# Nanobody mutations against a bacterial HMA domain-containing protein

The target is an HMA domain-containing protein from bacteria.

Target sequence: MAAPITYRLHVDGLSCPFCAYGLEKKLGEVDGVQSLETNIKDGTVTVTMKDGAPLSEVSAKQAVKAAGFSLRKLEPVQSAPAGQTK

Starting nanobody (VHH), numbered sequentially along the chain: QVQLVESGGGLVQAGGSLRLSCAASESISSFDYMGWFRQAPGPEREFVATIRLSDGRTYYRNSVKGRFTISRDNAKNTVYLQMNNMKPEDTAVYYCAAGRRLDYYSYDYEFYWGQGTQVTVSS

This is the structural model for those sequences.
């Protein structure tokens, strides 16, 4: 069984709970999404995909745009998120 | 009971302006956020704008930035949405919303919703 792939989405304007409400609904509609975690403080959404299914940048951009925001960056997360300094 | 009452909706020509009002039944400073959502045919309810009531910081969906402005009047317990340069895609039922943190130890919010006001933009 392949391990789930996790992505971090950096979303412009994601700094309020109302934003998170709509964004999570749109991202949850993307095929293959297993779970979501929004971090309002960082303006990010962590997306876990089913059984190694990839999350395409096209699908992520479309979902984020449908929610009314812009996807600034999509990056895969190699393991559980670490507190790495940038 | 928290009540939010929207007003100011109606029919406007493309390029025109409307101002929506949301009067709260209690002091708006008791909420952490107030804002506006809209629901058009097809898509689900979508975020439009919000204001953080502690400091007045505002947040907008990208498609309305530069055209819509959210503001508040604490004395009137009212939040406003000024909508300029309106487009047919802005046609929707607009809902006022308010958010208050459920307790000190969590970031879960209790959301309160108005009944909605119809905005129609004719081409």
């Amino acid at each position: 069984m392949a391990a789930p792939i996790t992505y971090r989405l950096h979303v412009d304007g994601l700094s309020c709970p109302f934003c998170a409400y709509g964004l999570e609904k749109k991202l949850g509609e993307v095929d293959g999404v297993q779970s979501l975690e929004t971090n309002i403080k960082d303006g990010t959404v962590t997306v876990t995909m089913k059984d190694g299914a990839p999350l395409s940048e096209v699908s992520a951009k479309q979902a984020v745009k449908a929610a009314g925001f812009s996807l600034r960056k999509l990056e895969p997360v190699q393991s559980a998120p670490a507190g790495q300094t940038k | 009971q928290v009540q939010l009452v929207e007003s100011g909706g109606g029919l406007v020509q493309a390029g025109g302006s409307l101002r929506l009002s949301c009067a709260a039944s209690e002091s708006i400073s008791s909420f952490d956020y107030m804002g506006w959502f809209r629901q058009a045919p097809g898509p689900e309810r979508e975020f439009v704008a919000t204001i953080r009531l502690s400091d007045g910081r505002t947040y907008y969906r990208n498609s309305v930035k530069g055209r819509f402005t959210i503001s508040r009047d604490n004395a009137k317990n009212t939040v406003y949405l000024q909508m300029n340069n309106m487009k047919p895609e802005d046609t929707a039922v607009y809902y006022c919303a308010a958010g208050r943190r459920l307790d000190y130890y969590s970031y879960d919010y209790e959301f309160y919703w108005g009944q909605g006001t119809q905005v129609t933009v004719s081409s």

All structures and binding outcomes here are computer predictions, not measurements.

## G35->F

G35->F, in the binder's CDR1, comes out behind the starting design in the prediction. Neither version can be placed reliably on the target, so there are no contacts to explain the cost of adding a large ring here. The starting design remains the running best.

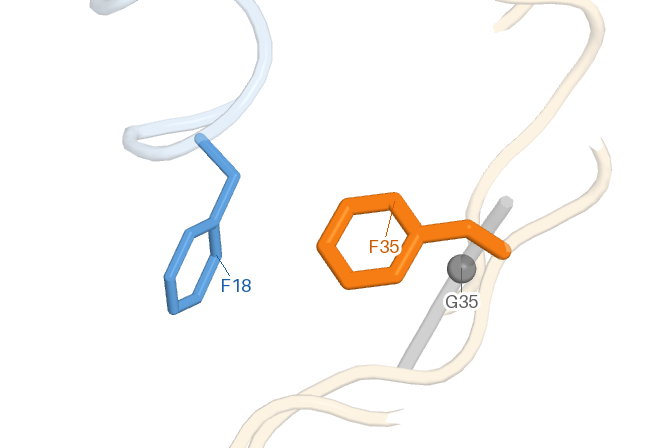
G35->F is shown with target F18, with the old side chain in gray, the new one in orange and the target's residues in blue. Throughout, dashed lines are the polar contacts of just the one model drawn; the discussion ignores those that don't recur across predictions.

## Y109->F

With Y109->F in CDR3, the mutant comes out about level with the running best and is not kept. Its position on the target is still uncertain, so the tie says little about what the tyrosine hydroxyl would do in a formed interface.

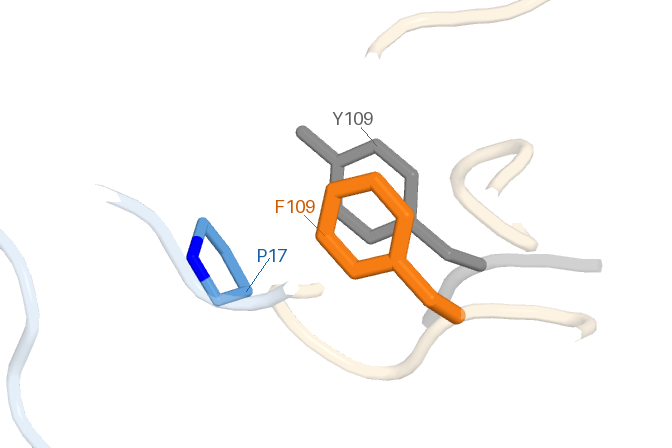
Binder mutation Y109->F is shown with target P17.

## T50->S

T50->S in CDR2 comes out ahead in the prediction and becomes the running best. The nanobody now takes a well-defined position, with its S50 resting against target F18. Serine keeps threonine's hydroxyl but lacks its branching methyl group, which may leave room for the target's ring to settle in.

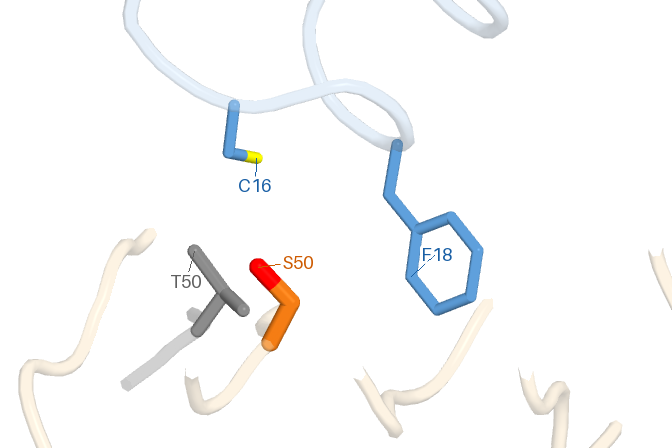
Binder mutation T50->S is shown with target C16 and F18.

## G99->L

The CDR3 mutation G99->L falls far behind the running best. Binder G99 only grazes target F18, and with leucine there the complex has no reliable arrangement. Glycine probably serves by leaving space: a residue with almost no contact can still be a poor place to add bulk.

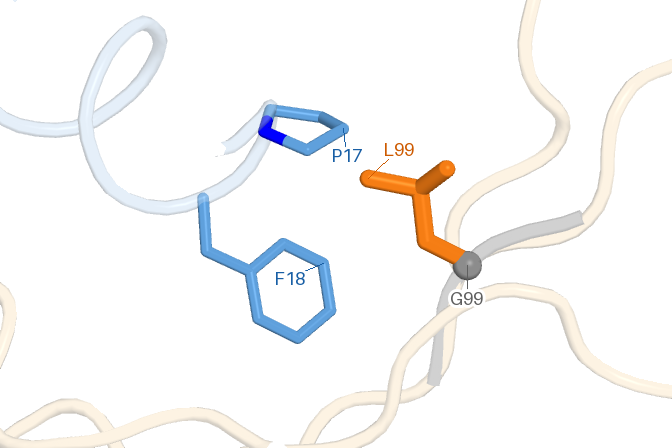
G99->L is overlaid on the earlier design's pose, with target P17 and F18.

## Y109->W

Y109->W in CDR3 comes out far behind in the prediction. The binder's tyrosine lies against target P17, a common pairing of aromatic and proline rings, whereas the tryptophan mutant cannot be placed with confidence. The larger indole may not fit. Phenylalanine, close to tyrosine in size, made little difference, though on a design with no settled interface.

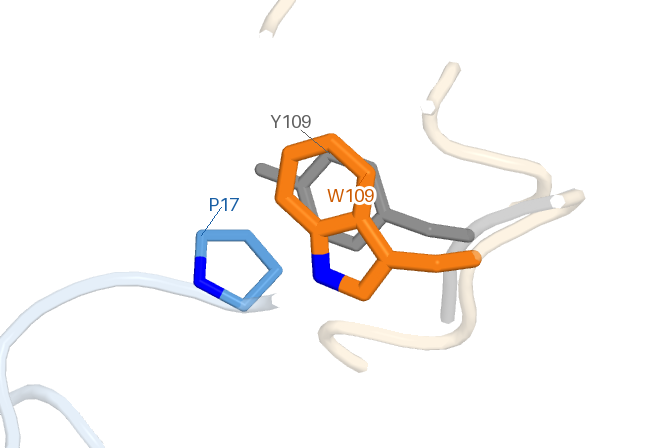
Y109->W is overlaid on the earlier design's pose, with target P17.

## Y59->L

The prediction puts Y59->L, in CDR2, behind the running best. Binder Y59 lies against target S15, C16 and C19. Leucine keeps the cysteines but trades S15 for G13, and binder S50 loses its contact with target F18. That second change suggests a shift in how the nanobody sits, which may account for the setback.

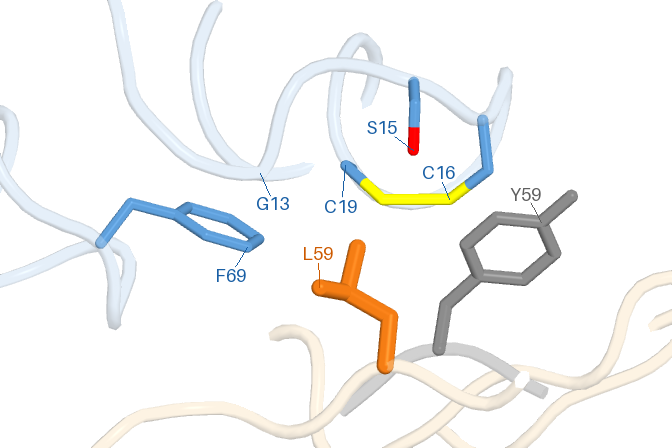
Binder mutation Y59->L is shown with target G13, S15, C16, C19 and F69.

## Y59->P

The prediction puts Y59->P, at the same CDR2 site, ahead, and it joins T50->S in the running best. Proline stays against target C16 and C19 and gives up the packing on S15, while binder R57 gains a hydrogen bond to the S15 backbone. Since leucine fares worse, removing the aromatic ring is not enough. Proline's compact shape or constrained backbone may be what suits this surface.

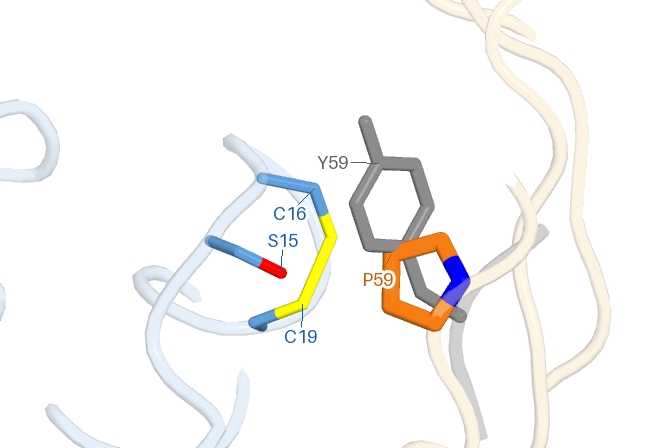
Binder mutation Y59->P is shown with target S15, C16 and C19.

## Y33->F

Y33->F in CDR1 finishes roughly even with the running best and is not carried forward. The ring still meets target P17 and F18 but no longer C16. Binder R57 also loses its hydrogen bond to target S15, and binder F111 its contact with P17. Neither these contacts nor the tyrosine hydroxyl appears essential.

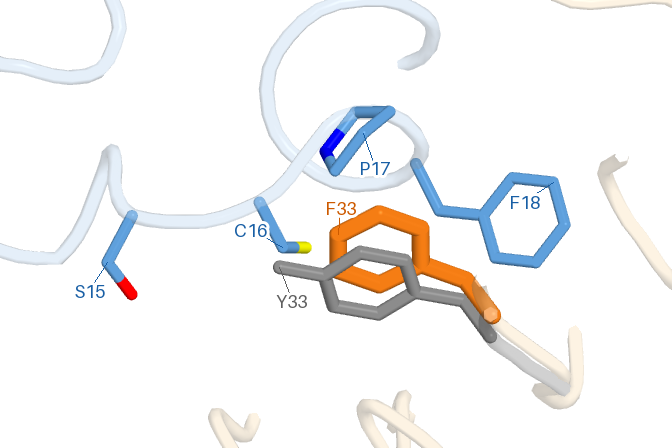
Binder mutation Y33->F is shown with target S15, C16, P17 and F18.

## F111->N

With F111->N in CDR3, the mutant comes out far behind. Binder F111 covers a nonpolar patch formed by target P17, F18 and Y21, and with asparagine the nanobody has no dependable placement. A small polar amide is probably a poor partner for these rings, offering less surface and costing more to remove from water.

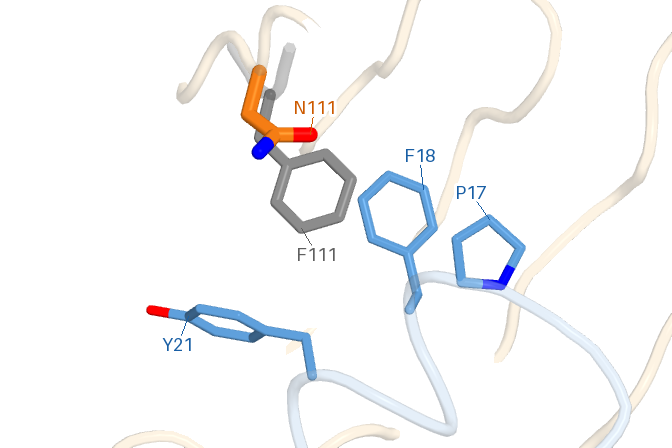
F111->N is overlaid on the earlier design's pose, with target P17, F18 and Y21.

## F111->L

F111->L in CDR3 lands behind the running best in the prediction. Leucine reaches target F18 and Y21 but not P17, and the hydrogen bond from binder R57 to target S15 disappears. Set beside asparagine, this suggests that a hydrophobic side chain preserves the arrangement, while phenylalanine's broad, flat ring fits it better.

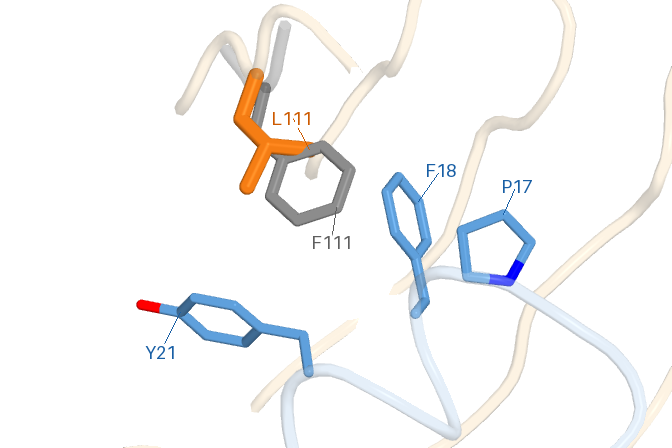
Binder mutation F111->L is shown with target P17, F18 and Y21.

## S50->M

The CDR2 mutation S50->M comes out far behind in the prediction. Serine sits against target F18, whereas methionine leaves the nanobody's position unresolved, as threonine does in the starting design. Both are larger than serine, which points to a tight limit on size beside the target's ring.

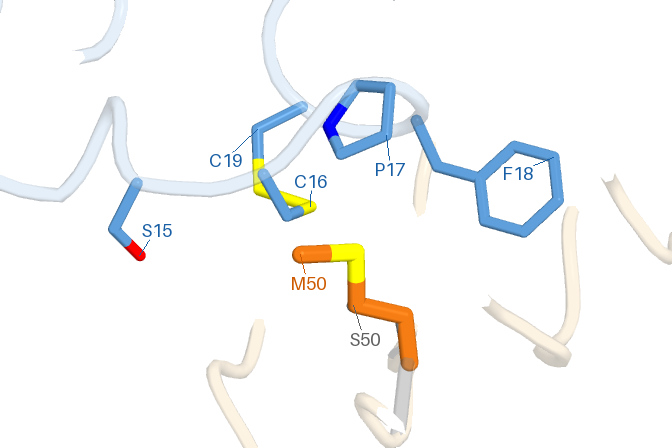
S50->M is overlaid on the earlier design's pose, with target S15, C16, P17, F18 and C19.

## A97->E

A97->E, at the base of CDR3, ends up far behind the running best. The alanine methyl touches target F18, and the glutamate mutant has no trustworthy placement. A longer, charged side chain probably suits this nonpolar spot poorly, although the mutant does not separate size from charge.

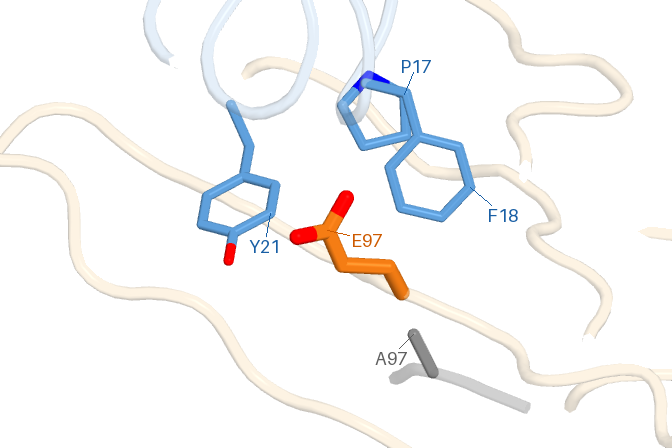
Binder mutation A97->E is shown with target P17, F18 and Y21.

## R57->K

R57->K in CDR2 comes out about level in the prediction, and the running best keeps arginine. Lysine retains the positive charge but only brushes target S15, without arginine's hydrogen bond to its backbone. That bond again seems dispensable, so it is unlikely to be the whole reason for the gain from Y59->P.

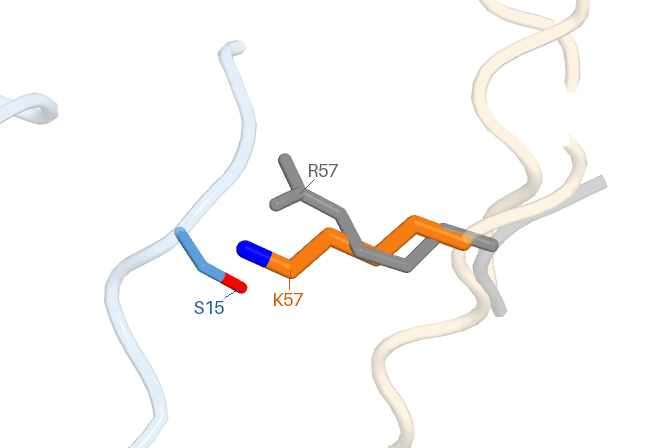
Binder mutation R57->K is shown with target S15.

## A98->Y

With A98->Y in CDR3, the mutant falls behind the running best. Alanine and tyrosine both make only glancing contact with target F18, so the larger side chain adds no evident packing. The contacts do not explain the loss.

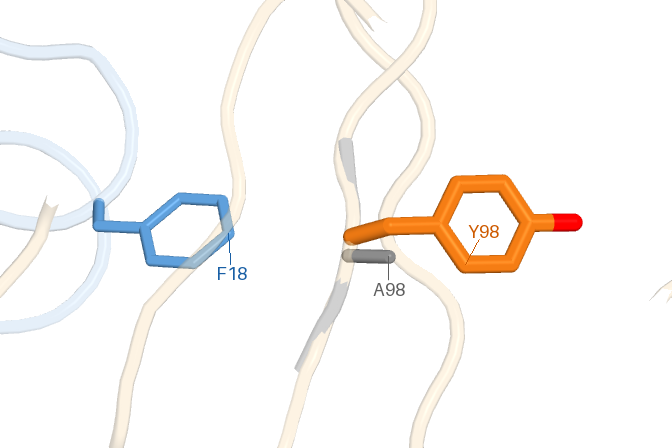
Binder mutation A98->Y is shown with target F18.

## F111->Y

F111->Y in CDR3 comes out behind in the prediction. Like leucine, tyrosine stays on target F18 and Y21 and loses P17. That loss may not be the cause, since Y33->F removes the same contact at no clear cost. The added hydroxyl may instead be awkward to accommodate, consistent with a site that prefers phenylalanine's shape and lack of polarity.

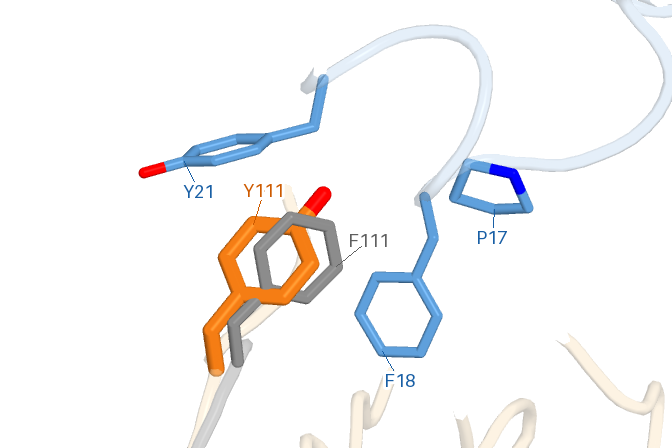
Binder mutation F111->Y is shown with target P17, F18 and Y21.

## Y107->I

The CDR3 mutation Y107->I roughly ties with the running best and is not kept. Tyrosine only skims target K41, and isoleucine has no consistent contact with the target. The bond from binder R57 to target S15 is lost too. Position 107 appears peripheral in this arrangement, which would explain its tolerance.

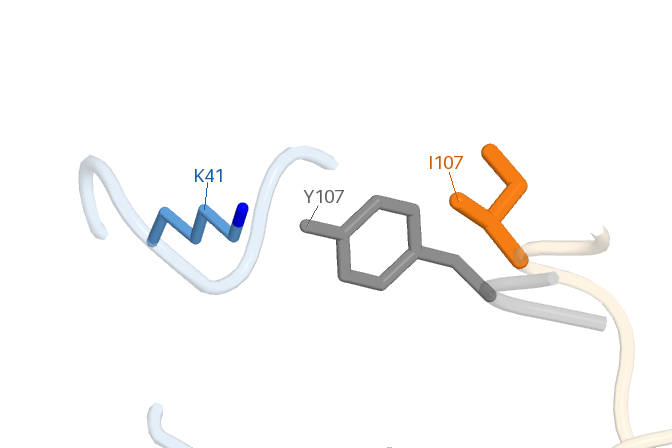
Binder mutation Y107->I is shown with target K41.

## Y107->F

Y107->F in CDR3 comes out about even in the prediction, so tyrosine stays. The faint contact with target K41 goes, and nothing lasting replaces it. Together with the isoleucine mutant, this suggests that neither the hydroxyl nor the ring contributes much in the running best.

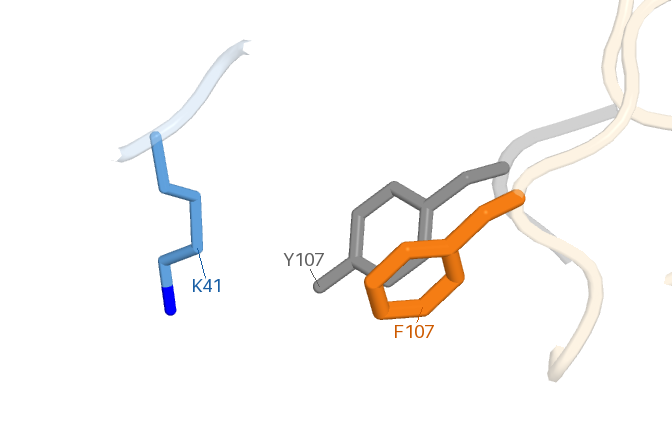
Binder mutation Y107->F is shown with target K41.

## Y33->E

Y33->E in CDR1 comes out ahead in the prediction and becomes the running best. Tyrosine lies against target C16, P17 and F18. Glutamate keeps only the F18 packing but adds a hydrogen bond to that residue's backbone, presumably accepting from its NH. Phenylalanine cannot make such a bond, which may be why it only draws level.

Other contacts move as well. Binder R61 gains a hydrogen bond to the backbone of target A67, binder Y107 settles against target P17 and I40, and binder F111 leaves P17. The gain may come from the glutamate's own bond, this wider adjustment, or both.

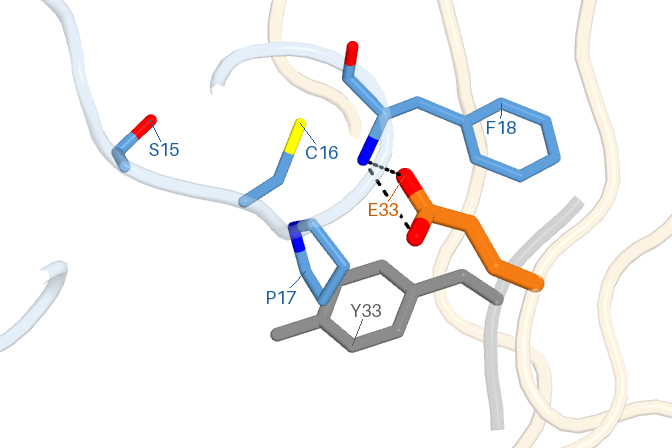
Binder mutation Y33->E is shown with target S15, C16, P17 and F18.

## The design with T50->S, Y59->P and Y33->E

The overall best design carries T50->S, Y59->P and Y33->E. It comes out far ahead of the starting design in the prediction, and its interface is modelled with confidence.

Final sequence: QVQLVESGGGLVQAGGSLRLSCAASESISSFDEMGWFRQAPGPEREFVASIRLSDGRTPYRNSVKGRFTISRDNAKNTVYLQMNNMKPEDTAVYYCAAGRRLDYYSYDYEFYWGQGTQVTVSS

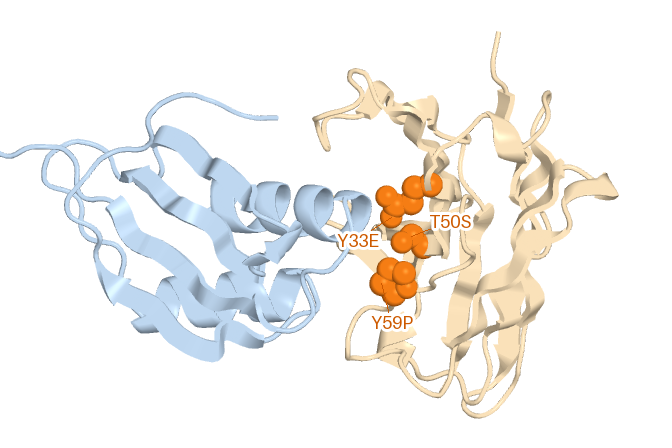
The whole final complex is shown with the target in pale blue, the binder in pale orange and the side chains that differ from the start as orange spheres.

## What this target wants from a binder

The predictions favor a binder that surrounds target F18 while leaving it room. Binder F37, F47, Y109 and F111 supply aromatic surfaces around it, and the small S50 and A97 sit against it. Nearby, binder Y107 and Y109 cover target P17, while binder F37, F111 and W113 meet target Y21. Of the residues tried, serine does best at binder position 50 and phenylalanine at 111.

Along target S15 to C19, the predictions favor a compact proline at binder position 59, against the cysteines, and a glutamate at 33 that can bond to the F18 backbone. The framework extends the modelled interface, with binder R61 hydrogen bonding to the backbone of target A66 and A67, and binder N62 to target G68 and S70. Binder E44 lies close to the like-charged target E29. No mutant tests these framework positions, so their worth is uncertain. Binder position 57 tolerates lysine, and 107 tolerates isoleucine or phenylalanine, although those results precede Y33->E and the new contacts of Y107.

The predictions disfavor added bulk at binder positions 35, 50, 98 and 99, glutamate at 97, tryptophan at 109, and asparagine, leucine or tyrosine at 111. They favor keeping the residues around the target's F18 ring small or aromatic as they stand, and introducing a charged group there only where it has a hydrogen-bonding partner.